Student: Which surface of the target does this nanobody cover?

Tutor: The target is a SPOR domain-containing protein from Bacteroidota, possibly just one domain of it. The binder covers a patch of short helices and loops, with some strand residues alongside.

Student: Here are the sequences, each numbered sequentially, without an antibody numbering scheme.

Target: MAKIAVKTYKEAVEATPDVKNCFQAGLSGLGTNSTKVNAVNTRLFNGSVNIDLCTATKYANENRWDYSFGYNDKAYFIEVHPANTSEVDVVIKKLQWLKNWLSSQAPELNKIKAQTPYYWIQSGKGAILPGSNQARKVAQAGIKPMPSLRLS

Starting nanobody: QVQLVESGGGLVQAGGSLRLSCAASGNLDIFQLFGWYRQTPGSQRELVATILMVNGKAAGNTNYVDSVKGRFTISGDNAKNTVYLQMSSLKPEDTAVYYCNLYAQPPGEDRKYDYWGQGTQVTVSS

The two are predicted to dock like this:
Amino acid sequence: MAKIAVKTYKEAVEATPDVKNCFQAGLSGLGTNSTKVNAVNTRLFNGSVNIDLCTATKYANENRWDYSFGYNDKAYFIEVHPANTSEVDVVIKKLQWLKNWLSSQAPELNKIKAQTPYYWIQSGKGAILPGSNQARKVAQAGIKPMPSLRLS
Amino acid sequence: QVQLVESGGGLVQAGGSLRLSCAASGNLDIFQLFGWYRQTPGSQRELVATILMVNGKAAGNTNYVDSVKGRFTISGDNAKNTVYLQMSSLKPEDTAVYYCNLYAQPPGEDRKYDYWGQGTQVTVSS
Repeated sequence: MAKIAVKTYKEAVEATPDVKNCFQAGLSGLGTNSTKVNAVNTRLFNGSVNIDLCTATKYANENRWDYSFGYNDKAYFIEVHPANTSEVDVVIKKLQWLKNWLSSQAPELNKIKAQTPYYWIQSGKGAILPGSNQARKVAQAGIKPMPSLRLS
Repeated sequence: QVQLVESGGGLVQAGGSLRLSCAASGNLDIFQLFGWYRQTPGSQRELVATILMVNGKAAGNTNYVDSVKGRFTISGDNAKNTVYLQMSSLKPEDTAVYYCNLYAQPPGEDRKYDYWGQGTQVTVSS
């Protein structure tokens, strides 16, 4: 009897009803935002999904997360969003939606998430006011905005 | 530029049928969330149905407002970036201006935008 291996990124996407028809090669699921993600070894990218658009029919009025991509068969989840202080609460709500969605609707993606799987990639040049309640919320959530993501 | 061209509205007796069409053109992203909305005077636009298109093909993801479930069907033409709303068992309360919507990220942009058609009148008489 063959052992069932941990799913690849593509297999995990295809096992997730809400996004199974949305798998895209490389980073093409991020559209223009693909330029905000790069890696030392680009051959390790396993594909991508536009979570926001793919789940919008079922979750139209919810705070949906933007994207997922695979790298070295681990799942990463990125939100591209303005990084003004006023935007922090929205991004925190989107992260909460994502974690709930992963646990309830996407268990195979949840099983293969990277050790540090969640990233806020900022659009524009805004910044969170240091010392504010929102800066503390970002720190507690572990989701500090960054201009781009480079994987090693 | 993304453009939406609607057609198929008109006058119909209660119990009848109409098919609305929405053709999209321009530089479109891989992912396109199409929707039909409707509006009566004095009210906000109401979502009627949505469909996800991926690479110009219907992805199977659809949603309907409860009042039209079982009567309306949204579908896509895989070859033409066109979506349809098949409206059956029409009721006077379905009378409205129907708008096609596309929610998508245009090339070169890092945010998503809503695009709207001009609207087409549907009138359901008793």

Where do they meet?

Tutor: Binder F31, L52 and Y103 gather around target L53, while binder D110 and K112 pair with target K36, D52 and D66. All structures and binding changes here are computed predictions, not measurements.

Student: True or false: compared with the starting design, A59L+Y103F changes predicted binding very little.

Tutor: False; it deteriorates sharply. Originally, the backbone of CDR2's A59 hydrogen-bonds to target N21, and CDR3's Y103 rests against target L53. The replacements add bulk and remove a hydroxyl, respectively, but the variant has no reliable pose to show which matters.

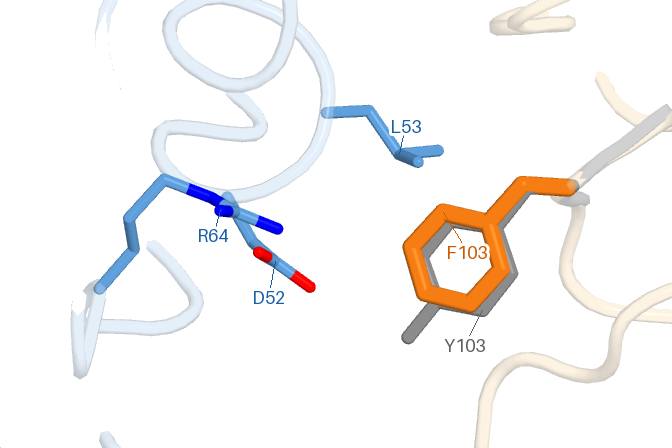
Y103F near target D52, L53 and R64, with the old side chain gray, the new one orange and target residues blue. Throughout, dashed lines are the polar contacts of just the one model drawn; some don't hold up in repeat predictions, and the text doesn't count them.

Student: What is the expected affinity change for N55Y+G108N?

Tutor: A large decrease. N55 in CDR2 hydrogen-bonds to target Q24, and the backbone of CDR3's G108 to target T32. Tyrosine may be too bulky, or the loop may need glycine's flexibility; the new placement is too uncertain to tell.

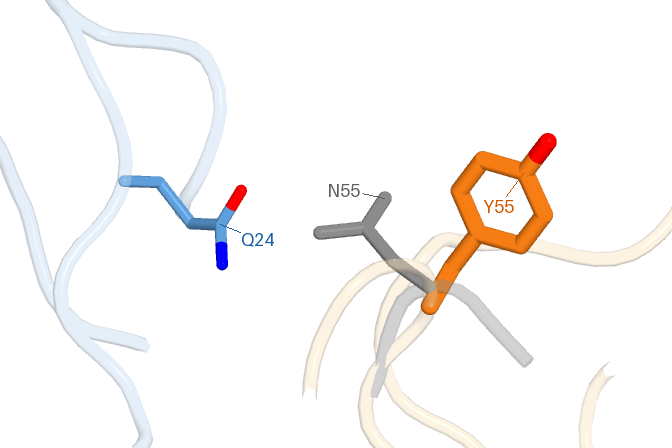
N55Y laid onto the earlier pose, beside target Q24.

Student: Would you expect F31R+A59G to destabilise the complex?

Tutor: Yes, it is likely much less stable. CDR1's F31 lies against target C22, Q24, G29, N50, L53 and C54. Arginine would bring charge into that snug site, while glycine could loosen CDR2. With no dependable pose, both are inferences.

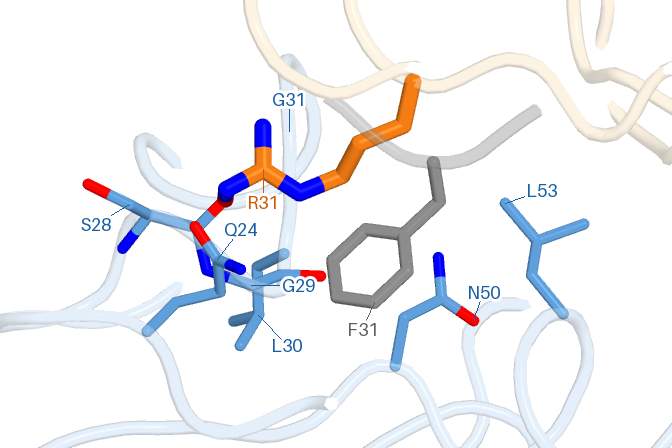
F31R among target Q24, S28, G29, L30, G31, N50 and L53.

Student: Would T50E+V54T be considered affinity-maturing?

Tutor: No, it badly erodes predicted affinity. In CDR2, T50 grazes target T57, and V54 skims target N21, C22 and Q24. Added charge or polarity may be costly there, but no convincing pose emerges.

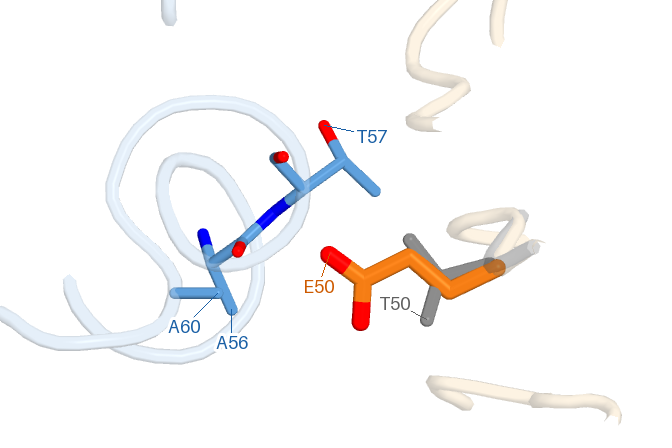
T50E laid onto the earlier pose, near target A56, T57 and A60.

Student: True or false: with V54I+R111I, the binder is no longer predicted to bind as well as the starting design.

Tutor: False; it is predicted to bind better and becomes the current lead. I54 settles against target C22, which valine only brushes. In CDR3, R111 has no lasting contact, whereas isoleucine just reaches target V80, P82 and S123. Either hydrophobic replacement could help, even though binder N55 loses its bond to target Q24.

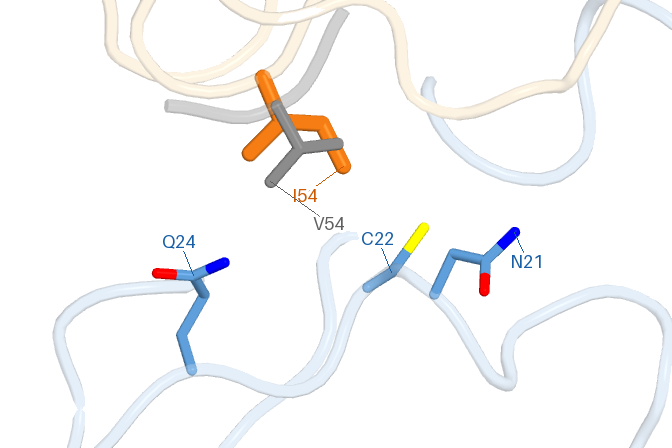
V54I beside target N21, C22 and Q24.

Student: How is predicted binding affected by I51N+K112V?

Tutor: Very negatively. CDR2's I51 hardly meets target T57, while CDR3's K112 forms salt bridges with target D52 and D66. Valine cannot keep those, and asparagine might disturb the nanobody's own packing. No trustworthy pose separates these possibilities.

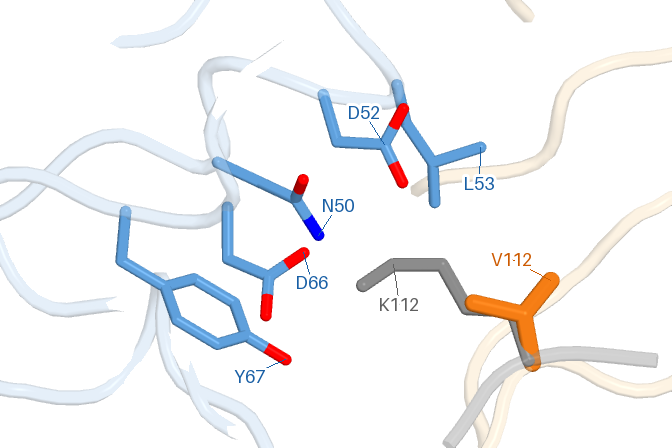
K112V laid onto the earlier pose, near target N50, D52, L53, D66 and Y67.

Student: True or false: compared with the current lead, A59T+P106Y changes predicted binding very little.

Tutor: False; it deteriorates greatly, leaving the pose unresolved. A59 bonds to target N21 through its backbone, and CDR3's P106 grazes target T32. Threonine could in principle keep that bond, so crowding by either larger residue is only a guess.

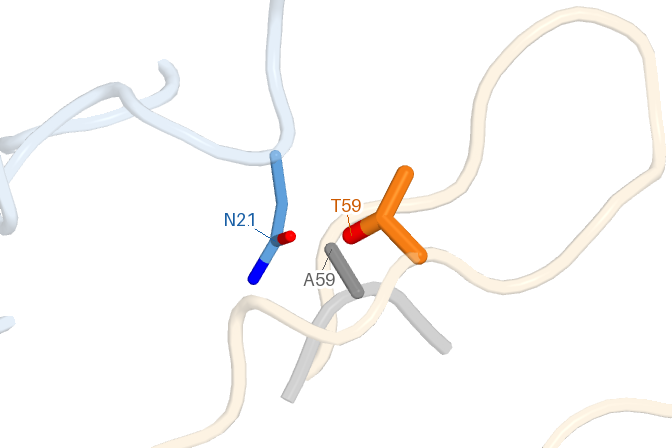
A59T beside target N21.

Student: What is the expected affinity change for T50Q+P106A?

Tutor: An increase, making this the current lead. Q50 lightly touches target A56 and A60 as well as T57. A106 gives up proline's slight contact with target T32, and neighbouring binder Q105 now hydrogen-bonds to that threonine. Glutamine's reach or a freer CDR3 could be responsible.

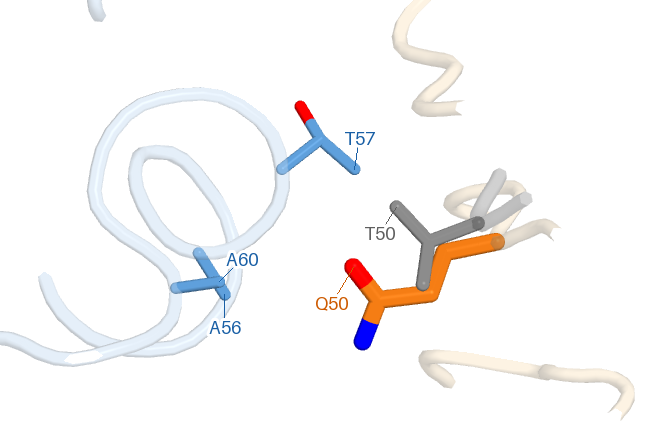
T50Q near target A56, T57 and A60.

Student: Would you expect D110S+K112T to destabilise the complex?

Tutor: No, stability likely stays about the same, and the current lead stands. In CDR3, S110 keeps the backbone bond to target N33 and swaps the salt bridge to target K36 for a hydrogen bond. T112 merely brushes target D52 and L53. Closer contact between binder Q105 and target T32 may compensate; the salt bridges appear dispensable in this combination.

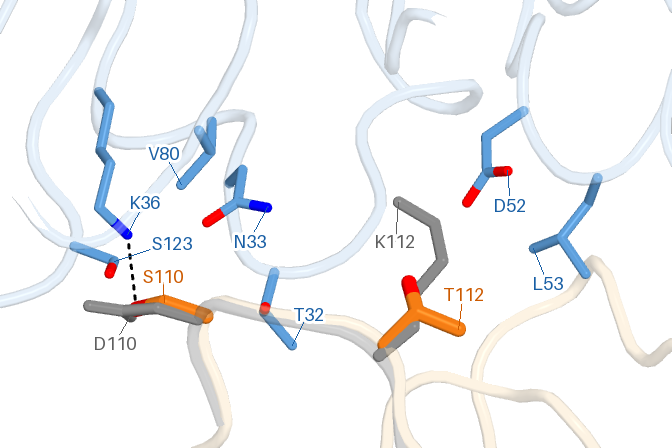
D110S+K112T with target T32, N33, K36, D52, L53, V80 and S123.

Student: Would D29G+Y103R be considered affinity-maturing?

Tutor: No, it erodes predicted affinity. CDR1's D29 has only faint contacts with target G31 and N50, which glycine drops. In the current lead, Y103 hydrogen-bonds to target D52. Arginine still meets target L53 but loses that bond and sits near target R64, where like charges probably repel.

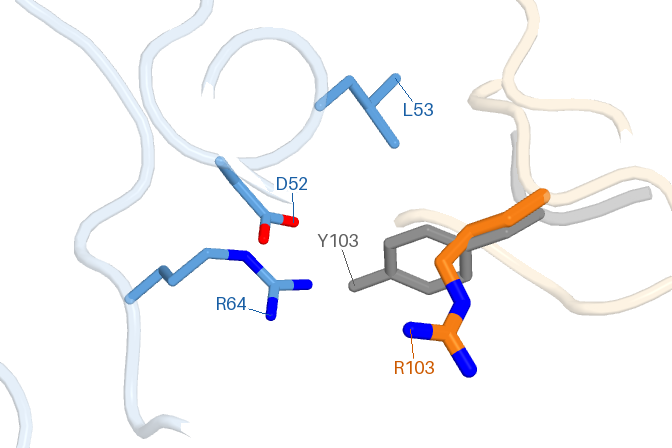
Y103R near target D52, L53 and R64.

Student: True or false: with F31N+E109D, the binder is no longer predicted to bind as well as the current lead.

Tutor: True, it is expected to bind less well. N31 hydrogen-bonds to target Q24 and the backbone of S28, but gives up the ring's packing on target C22 and L53. CDR3's position 109 grazes target T32 either way. The new polar bonds seem a poor exchange for hydrophobic contact.

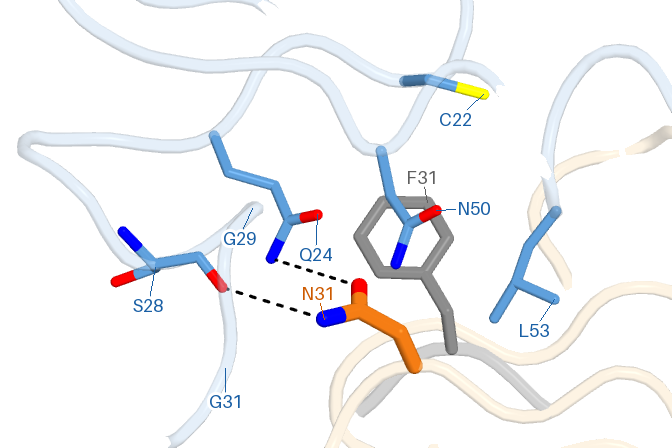
F31N among target C22, Q24, S28, G29, G31, N50 and L53.

Student: How is predicted binding affected by I30V+Y103M?

Tutor: Negatively. In CDR1, valine preserves isoleucine's contact with target Q24. Methionine keeps target L53 but loses tyrosine's packing and hydrogen bond with target D52, suggesting that hydrophobicity alone is insufficient here.

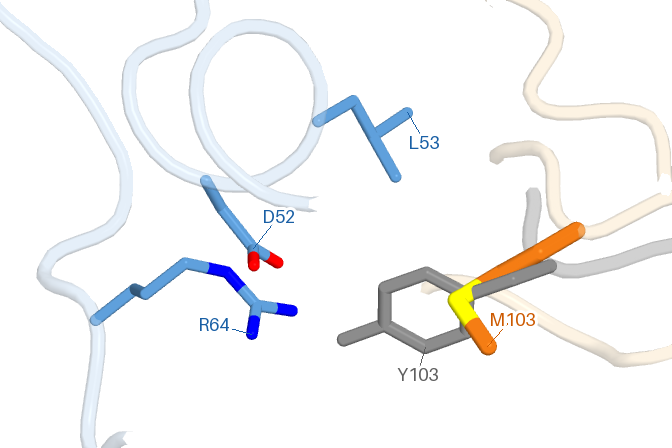
Y103M near target D52, L53 and R64.

Student: True or false: compared with the current lead, Q32N+I111M changes predicted binding very little.

Tutor: False; it improves, and this becomes the current lead. CDR1's N32 drops glutamine's faint contact with target L53. M111 lies against target P82, which isoleucine only skims. A longer, flexible hydrophobic side chain plausibly fits better, though its effect is not isolated.

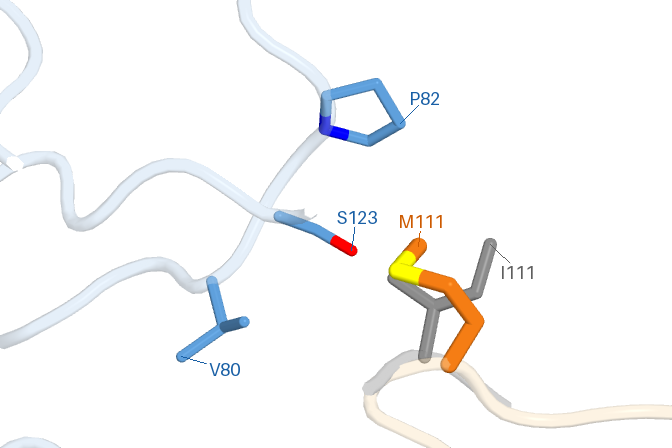
I111M near target V80, P82 and S123.

Student: What is the expected affinity change for I30S+F31V?

Tutor: A decrease, so the current lead stays. I30 now rests on target S28, which serine scarcely reaches. V31 retains target N50 and L53 but loses C22 and Q24. The smaller CDR1 side chains probably leave this patch underfilled.

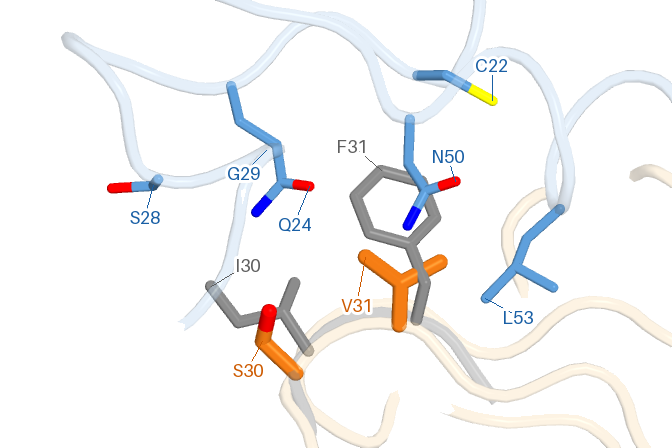
I30S+F31V with target C22, Q24, S28, G29, N50 and L53.

Student: Would you expect L52F+A106V to destabilise the complex?

Tutor: Yes, it is likely strongly destabilised. In CDR2, F52 keeps leucine's contacts with target L53 and C54 and adds C22, while binder F31 loses C22. V106 brushes target T32, unlike alanine. The rings may compete for space, but the contacts hardly explain so large a drop.

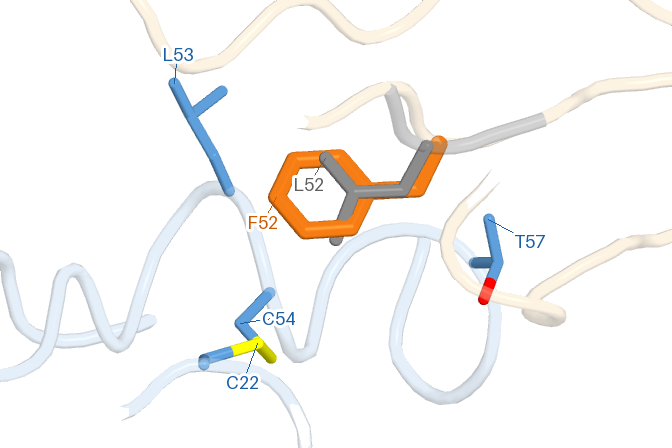
L52F among target C22, L53, C54 and T57.

Student: Would D110P+M111R be considered affinity-maturing?

Tutor: No, it erodes predicted affinity. P110 keeps the backbone bond to target N33 but loses the salt bridge to target K36 and the hydrogen bond to target S123. Arginine, the original residue at 111, gives up methionine's contact with target P82. Either loss could contribute.

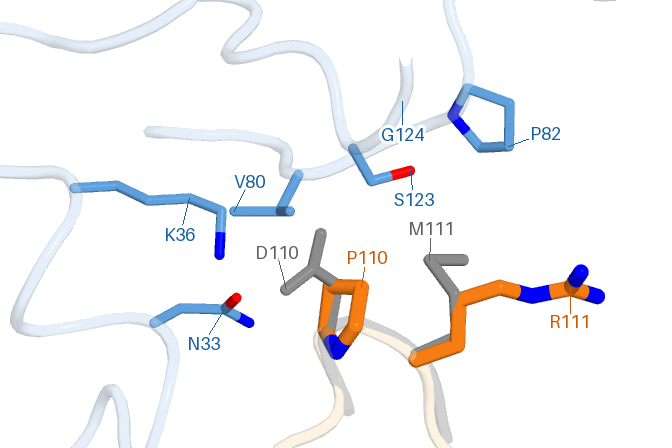
D110P+M111R with target N33, K36, V80, P82, S123 and G124.

Student: True or false: with Y103H+K112H, the binder is no longer predicted to bind as well as the current lead.

Tutor: True, weaker binding is expected. Both histidines meet target L53, but tyrosine's hydrogen bond to target D52 disappears, as do lysine's salt bridges to target D52 and D66. Since round 9 tolerates losing those bridges, suspicion leans toward position 103.

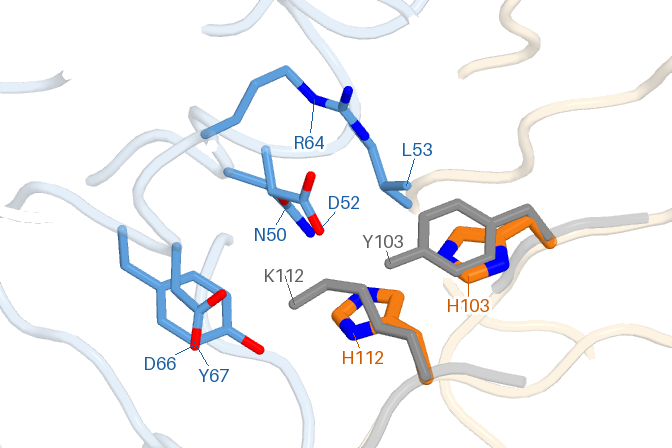
Y103H+K112H with target N50, D52, L53, R64, D66 and Y67.

Student: Which design comes out best overall?

Tutor: The lead from round 13, carrying Q32N+T50Q+V54I+P106A+R111M relative to the start. Its predicted binding is far better, and its interface is modelled with confidence.

Final sequence: QVQLVESGGGLVQAGGSLRLSCAASGNLDIFNLFGWYRQTPGSQRELVAQILMINGKAAGNTNYVDSVKGRFTISGDNAKNTVYLQMSSLKPEDTAVYYCNLYAQAPGEDMKYDYWGQGTQVTVSS

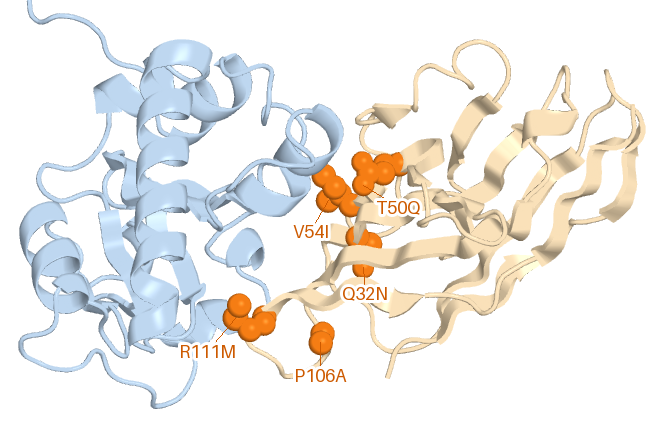
The final complex, with the target pale blue, the binder pale orange and side chains that differ from the start as orange spheres.

Student: What does this target want from a binder?

Tutor: The predictions favor a well-fitted hydrophobic centre: binder F31, L52 and I54 over target C22, L53 and C54, with I30 against target S28. They favor tyrosine at binder 103, which both rests on target L53 and bonds to target D52, and methionine at 111 against target P82.

Around that centre, they favor polar contacts from binder Q105 to target T32, D110 to target N33, K36 and S123, and K112 to target D52 and D66, although the salt bridges can be traded. Binder A59 and N61 add hydrogen bonds to target N21 and C54.

They disfavor small or charged residues at binder 31, extra bulk at 52, replacing A59, and positive charge near target R64. Because every round pairs its replacements, each of these preferences remains an inference.